The target is a protein-tyrosine-phosphatase from Clostridia.

Target sequence: MKILFVCTGNTCRSPMAEAIFNKLNNNLDHSAYSAGISVIDEDFTTKNSSIVIMEKIGQDISKRKAVFLTEELLQKYDLILTMTLSHKLYIVQHYTDLSNNVYTLNEYVGIEKDILDPFGGNLSIYIETFKNLEESISLLLKKLEKDNSVTKKS

Starting minibinder: MALNFKKLTKKRVKSAYFLLKEEKESFSRFGKKESKEYKKLIKEALKLLAEIIKKGYKNSKGEIKKAKKLLKEIFKIRKKNQ

Folding the sequences together gives this model.
């Protein structure tokens, strides 16, 4: 299953989600990428996101360029997981025909809260965001394995 | 389409509106000092972007010019804070 994580700028939340998923995932049939609804040209992963990902999972994402969400990306991925309800509603409104597989990450895994933007916060806010993403992505991976097992055994 | 100050297309107007709205909420959570002047720029840009959306892109040449100037200034400040 190919997963696209979506946030606003693709510099904080969704690059961290992409890195966490690809680090924790052990199934070669699953992969993750990320994009942003409102990407500033020539923008990169923020310093705090890069520090947290390096410290927590040993990956350097500091030179990752932000990717703008397009119709082509929405068509390429099997599951679109947004950080907030506002992101989901934006996609439904602007890409109506391509929005049948769009959920918030947390609603998809059964958590009632959104993953709020850490931008403008200190490093401890980014660490908290990482922990929330790690929890949600762990549940996502468990859900993907359960669904894969059911389809294979039928 | 990535946001920049060189060209503010119809899609970029809506995208910029979404960005600034979320950033306004984020600054309210964290309470940075520089947010007084920055909040004023964001409020002003949001007003212009909302007008462009309401009037239609083709009817908003003056508002588009003003919004581009404000967005250039906003992105400059945002870059320094990264």
């Amino acid at each position: 299953m190919k997963i696209l994580f979506v946030c606003t700028g693709n510099t904080c939340r969704s690059p961290m989600a992409e890195a966490i998923f690809n680090k924790l995932n052990n199934n070669l049939d699953h992969s993750a990428y990320s994009a942003g609804i409102s990407v500033i040209d020539e923008d990169f992963t923020t310093k705090n996101s890069s520090i947290v990902i390096m410290e927590k999972i040993g990956q350097d994402i500091s030179k990752r360029k932000a990717v703008f969400l397009t119709e082509e990306l929405l068509q390429k991925y099997d599951l679109i997981l947004t950080m907030t309800l506002s992101h989901k509603l934006y996609i439904v409104q602007h890409y109506t025909d391509l929005s049948n597989n769009v959920y918030t990450l947390n609603e998809y895994v059964g958590i009632e809260k959104d993953i709020l933007d850490p931008f403008g916060g200190n490093l401890s806010i980014y660490i908290e965001t990482f922990k929330n993403l790690e929890e949600s992505i762990s549940l996502l991976l468990k859900k993907l394995e359960k669904d894969n097992s059911v389809t294979k055994k039928s | 389409m990535a946001l920049n100050f060189k060209k503010l297309t119809k899609k970029r107007v809506k995208s910029a509106y979404f960005l600034l709205k979320e950033e306004k909420e984020s600054f309210s959570r964290f309470g940075k000092k520089e947010s007084k002047e920055y909040k004023k720029l964001i409020k002003e840009a949001l007003k212009l972007l909302a007008e462009i959306i309401k009037k239609g892109y083709k009817n908003s040449k003056g508002e588009i010019k003003k919004a581009k100037k404000l967005l250039k200034e906003i992105f400059k400040i945002r870059k320094k804070n990264q």

All structures and outcomes described here were predicted by computation, not measured.

## Candidate 1

The binder's Lys14Leu and Leu19Glu replaced a lysine resting against target His94 and a leucine touching target Thr8 and Ile40. Computed binding fell sharply. No reliable pose emerged. A carboxylate beside greasy Ile40 may have been costly, but either replacement could be responsible.

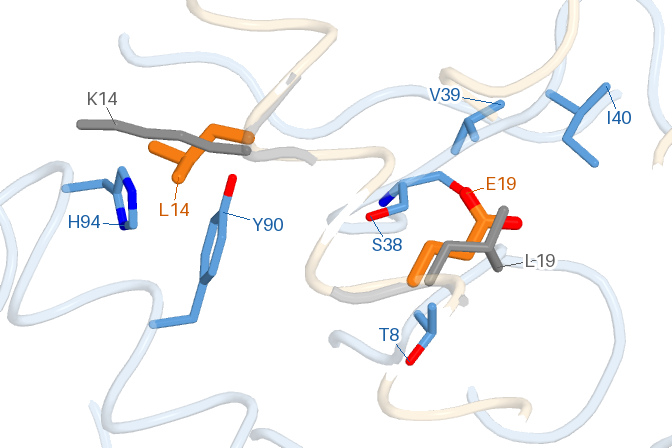
Lys14Leu and Leu19Glu, overlaid on the earlier pose near target Thr8, Ile40 and His94, with old side chains gray, new ones orange and target residues blue. Only one of the repeated predictions is pictured each time, with dashes for its possible hydrogen bonds; only those that persist from model to model count as bonds in the text.

## Candidate 2

Leu19Ser shrank the same first-helix leucine beside target Thr8 and Ile40. Predicted affinity was essentially unchanged. Serine only grazed target Thr8 and Ser38, while binder Arg12 and Lys79 gained salt bridges to target Asp41 and Asp43, perhaps offsetting the losses. The starting design remained the running best.

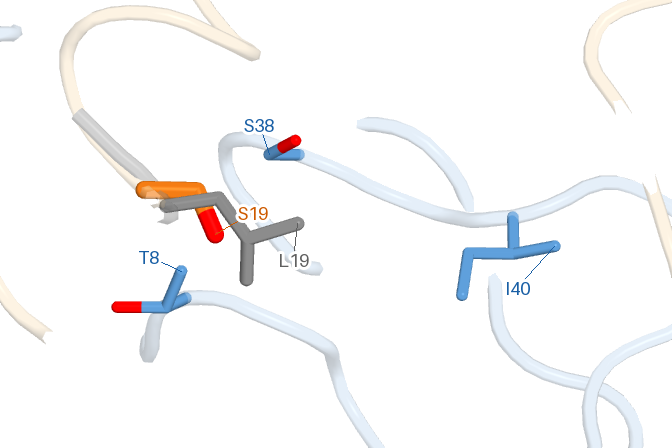
Leu19Ser with target Thr8, Ser38 and Ile40.

## Candidate 3

Gly31Pro altered a binder loop residue with no lasting target contact. Computed binding went up, making this the running best. Proline made no steady contact either, though binder Lys33 took over from Lys32 against target Gly120. Because proline restricts the backbone, it may have steadied the loop.

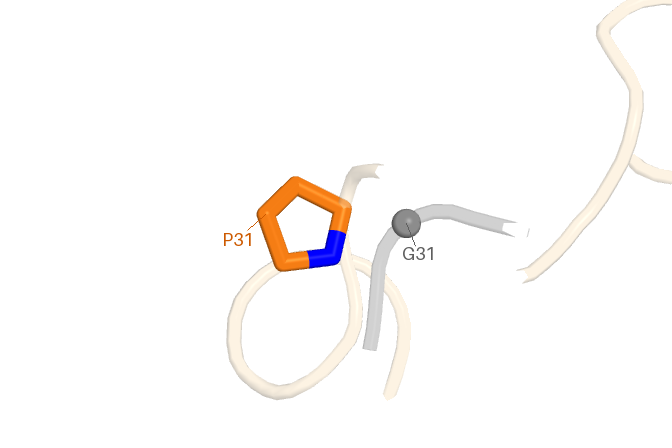
Gly31Pro, with no target residue near enough to draw.

## Candidate 4

Arg29Glu reversed the charge of a first-helix residue that lay against target Leu116 and hydrogen-bonded to the backbone of Asp117. The candidate was expected to be a much weaker binder. It could not be placed with confidence. Glutamate cannot donate arginine's hydrogen bond and would bring negative charge toward Asp117, which likely explains the loss.

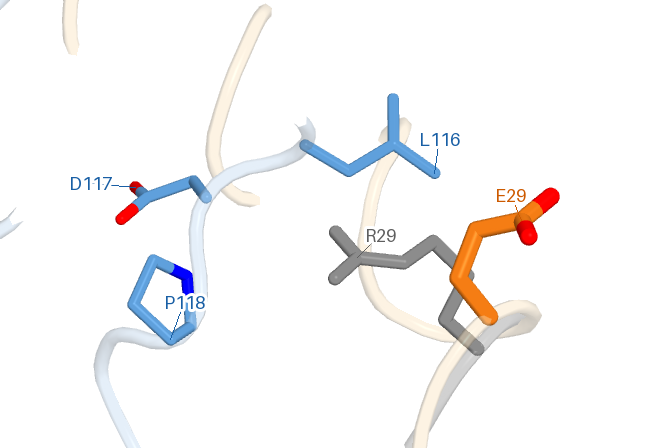
Arg29Glu with target Leu116, Asp117 and Pro118.

## Candidate 5

Phe18Ile and Phe75Trp came together. Binder Phe18 nestled among target Thr8, Ile37, Ser86, His87 and Tyr90, while Phe75, in the third helix, touched target Ile40. Predicted affinity was far lower. Tryptophan still met Ile40, but isoleucine reached only Tyr90. Losing the broad aromatic ring at position 18 seems the likelier cause, though it was not tested alone.

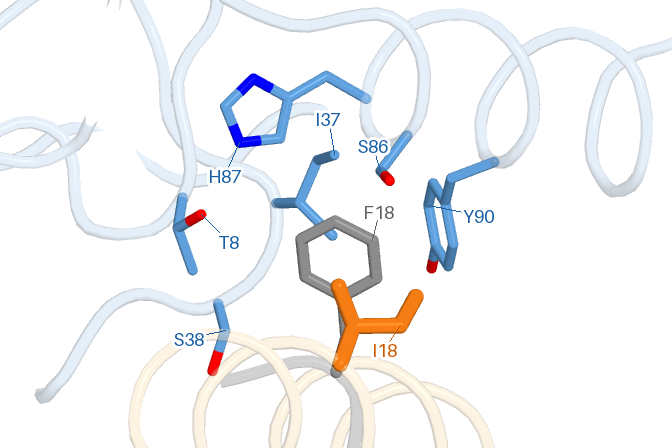
Phe18Ile with target Thr8, Ile37, Ser86, His87 and Tyr90.

## Candidate 6

This candidate combined Met1His, Lys14Arg and Phe30Arg. Binder Met1 touched target Phe68, Lys14 brushed Tyr90 and His94, and Phe30 covered Gly120, Gly121 and Ile125. Computed binding hardly moved. Histidine only skimmed Phe68, Arg14 leaned on His94, and Arg30 kept Gly120 while hydrogen-bonding to the target's Phe119 backbone. These gains and losses may have cancelled.

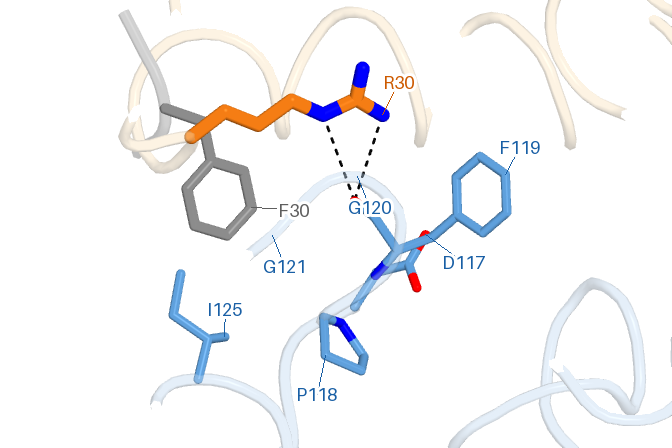
Phe30Arg with target Phe119, Gly120, Gly121 and Ile125.

## Candidate 7

Phe30Tyr added a hydroxyl to the binder's ring over target Gly120, Gly121 and Ile125, while Lys39Leu changed a second-helix residue with no steady contact. Predicted affinity was higher, and the running best took on both. Tyrosine also reached target Pro118, and binder Glu23 and Ser26 engaged target Phe119 and Asp117, respectively. A closer fit along this target loop probably helped, although Leu39, still off the interface, may have acted through the fold.

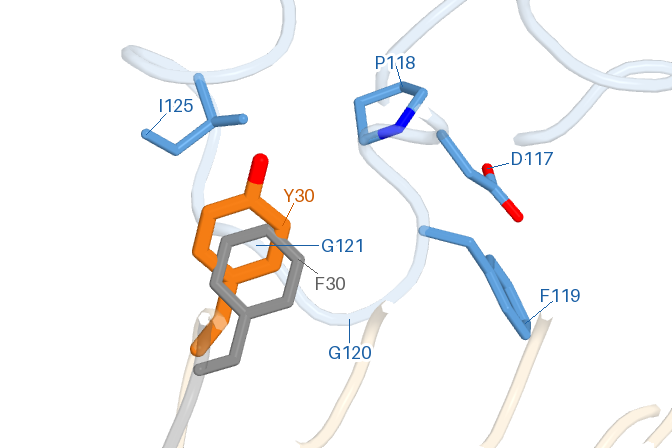
Phe30Tyr with target Pro118, Gly120, Gly121 and Ile125.

## Candidate 8

Leu19Thr and Phe75Leu shrank two binder residues touching target Ile40, with Leu19 also meeting Thr8. Computed binding went down. Threonine left Ile40, kept Thr8 and hydrogen-bonded to target Ser38, while Leu75 stayed on Ile40. Since serine was tolerated at position 19, losing the Phe75 ring, or trimming both at once, may have been the problem.

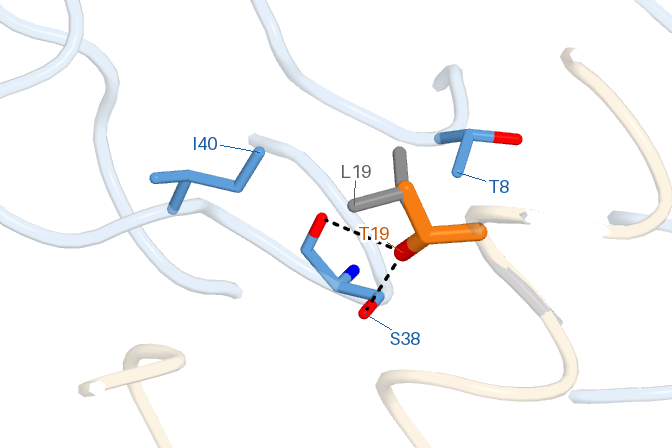
Leu19Thr with target Thr8, Ser38 and Ile40.

## Candidate 9

The replacements were Arg29Tyr, Leu46Lys and Arg78Lys. Binder Arg29 held target Leu116 and Asp117, and Leu46 had no steady contact. Arg78 lay along target Ile40 and Phe119, forming a salt bridge with Asp43. Predicted affinity dropped steeply. No dependable pose was found, so the cause is uncertain: losing either arginine could matter, as could placing a charge within the helical bundle.

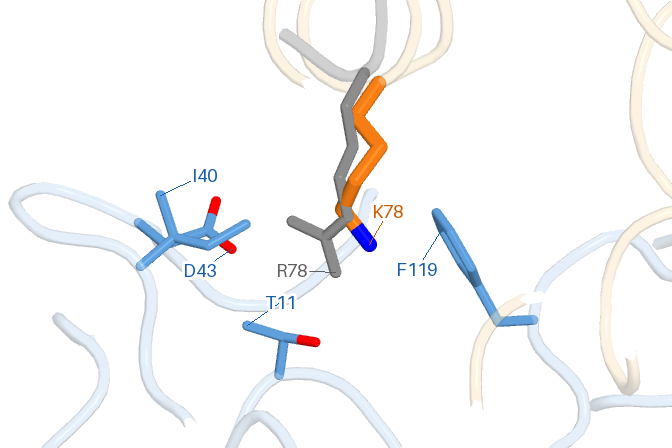
Arg78Lys, overlaid on the earlier pose, with target Ile40, Asp43 and Phe119.

## Candidate 10

Ser15Pro and Tyr30Leu replaced a binder serine hydrogen-bonded to target Ser38 and the ring spanning target Pro118, Gly120, Gly121 and Ile125. The result was expected to be a weaker binder. Its pose shifted, with proline against target Ile40 and leucine out of steady contact. Proline lacks a hydroxyl and leucine a flat face, so either could have loosened the original arrangement.

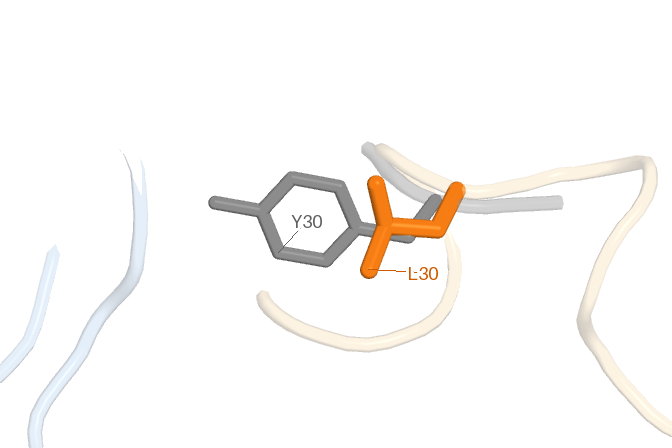
Tyr30Leu, with the old binder overlaid on the new pose and no target residue close enough to draw.

## Candidate 11

Lys14Ala, Glu22Gln and Arg29Tyr were tried together. Binder Lys14 had no steady contact, and Arg29 held target Leu116 and Asp117. Glu22 hydrogen-bonded to target Thr8 and formed a salt bridge with Arg13, despite lying against the like-charged Asp117. Predicted affinity was lower. Glutamine merely touched Thr8, and neither alanine nor tyrosine made lasting contact. The lost polar interactions plausibly outweighed any relief from charge repulsion.

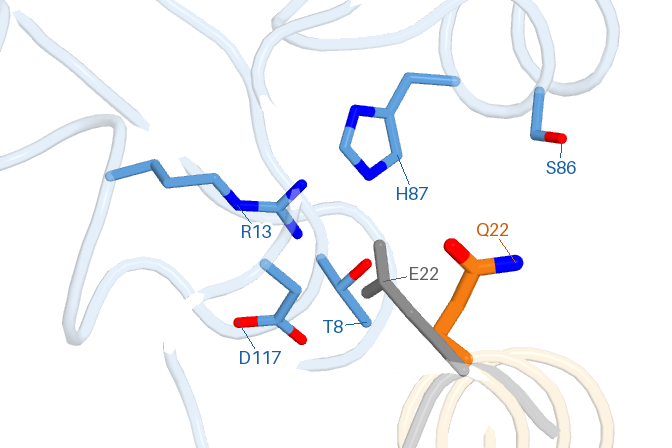
Glu22Gln with target Thr8, Arg13 and Asp117.

## Candidate 12

Ala2Pro changed a residue in the binder's N-terminal tail that rested on target Asp41. Computed binding stayed about level. Proline kept Asp41 and added target Phe68, a contact apparently too minor to matter. The running best remained candidate 7.

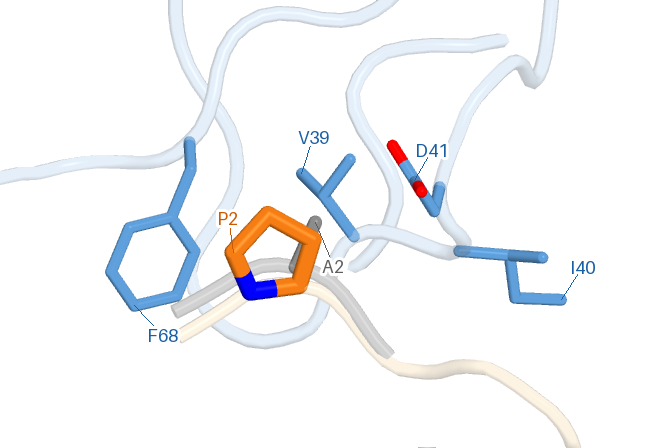
Ala2Pro with target Asp41 and Phe68.

## Candidate 13

Ala2Pro, beside target Asp41, returned with Glu25Lys and Tyr38Phe. Binder Glu25 had no steady contact, and Tyr38 just grazed target Phe119. This was expected to be a stronger binder and became the running best.

Proline again added target Phe68, but neither Lys25 nor Phe38 held a contact. Binder Gln82 gained target Thr46 and Phe119, while Glu22 lost its bonds to target Thr8 and Arg13, though it still touched Thr8. The contacts do not clearly explain the gain. Since Ala2Pro alone was neutral, the other replacements presumably contributed.

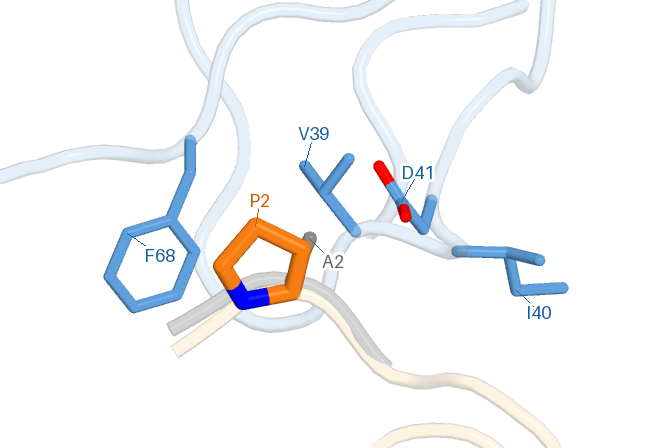
Ala2Pro with target Val39, Ile40, Asp41 and Phe68.

## Candidate 14

Phe27His replaced a first-helix ring lying against target Phe119 and Gly120. Computed binding declined. Histidine touched the same residues, so the quality of contact probably mattered: a smaller, more polar ring offers Phe119 less hydrophobic surface.

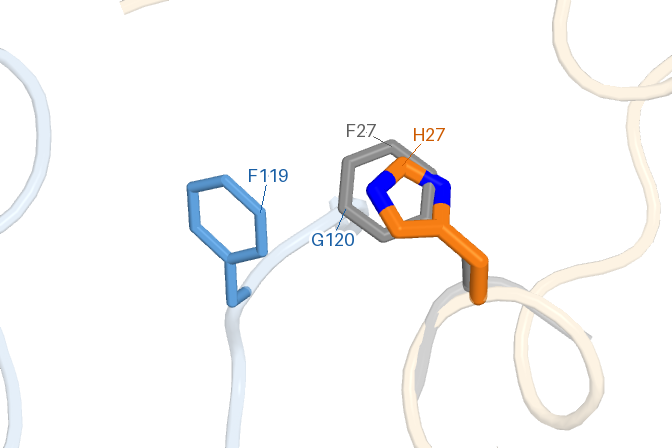
Phe27His with target Phe119 and Gly120.

## Candidate 15

Leu3Ile, Lys14Ala and Ser15Pro came as a set. Binder Leu3 touched target Ile40 and paired backbone to backbone with Val39 and Asp41. Lys14 had no steady contact, and Ser15 hydrogen-bonded to target Ser38 through backbone and side chain. Predicted affinity fell. Isoleucine kept the pairing but exchanged Ile40 for Ser38, and alanine brushed target Tyr90 and His94. Proline kept only the backbone bond, making the missing hydroxyl one suspect.

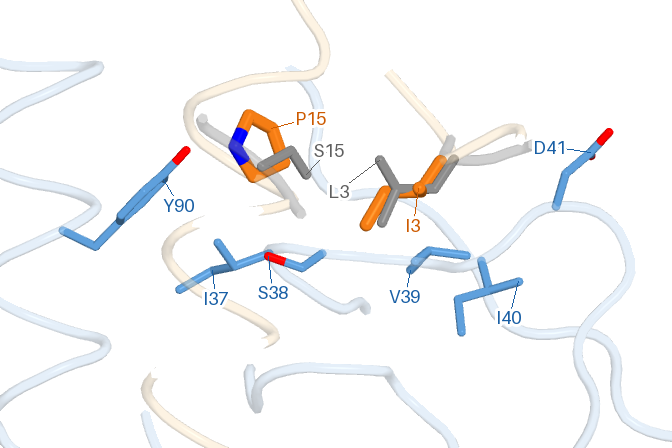
Leu3Ile and Ser15Pro with target Ser38, Val39, Ile40 and Asp41.

## Candidate 16

Glu22Gln and Arg29Tyr were paired, with binder Glu22 now only touching target Thr8 and Arg29 still holding Leu116 and Asp117. Computed binding went down substantially. Glutamine kept Thr8 and tyrosine kept Leu116, but the hydrogen bond to the Asp117 backbone vanished. This points toward Arg29, since every candidate lacking it fared worse.

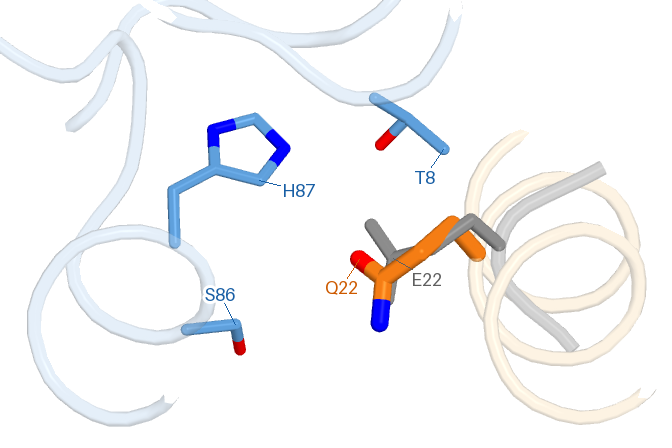
Glu22Gln with target Thr8, Ser86 and His87.

## What the predictions favor

Candidate 13 was the best overall, with a confidently modelled interface and far higher predicted affinity than the start. It carried Ala2Pro, Glu25Lys, Phe30Tyr, Gly31Pro, Tyr38Phe and Lys39Leu.

Final sequence: MPLNFKKLTKKRVKSAYFLLKEEKKSFSRYPKKESKEFLKLIKEALKLLAEIIKKGYKNSKGEIKKAKKLLKEIFKIRKKNQ

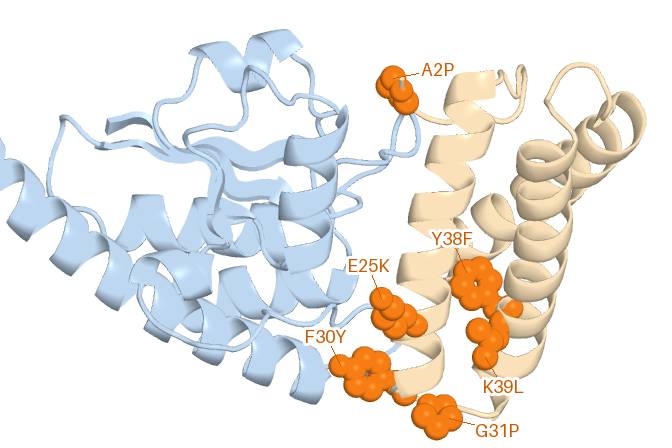
The final complex, with the target pale blue, the binder pale orange and side chains differing from the start as orange spheres.

Along the target's loop from Leu116 to Gly121, the predictions favored binder Arg29 bonding to the Asp117 backbone and a hydrophobic ring at position 27 against Phe119. Ser26 added backbone-directed hydrogen bonds, and the best design covered the glycines with Tyr30, followed by a rigid Pro31.

Elsewhere, the evidence came mostly from combined replacements. It favored binder Phe18 between target Thr8, Ile37 and Tyr90, and Ser15 bonding to target Ser38. Binder Leu3 and Phe75 supplied hydrophobic cover for target Ile40, with Arg78 also bridging to target Asp43. Binder positions 2 and 19 tolerated proline and serine, respectively.

The predictions argued most directly against glutamate at binder position 29 and histidine at 27. They also cautioned against tyrosine at 29, a smaller side chain at 18 and proline at 15.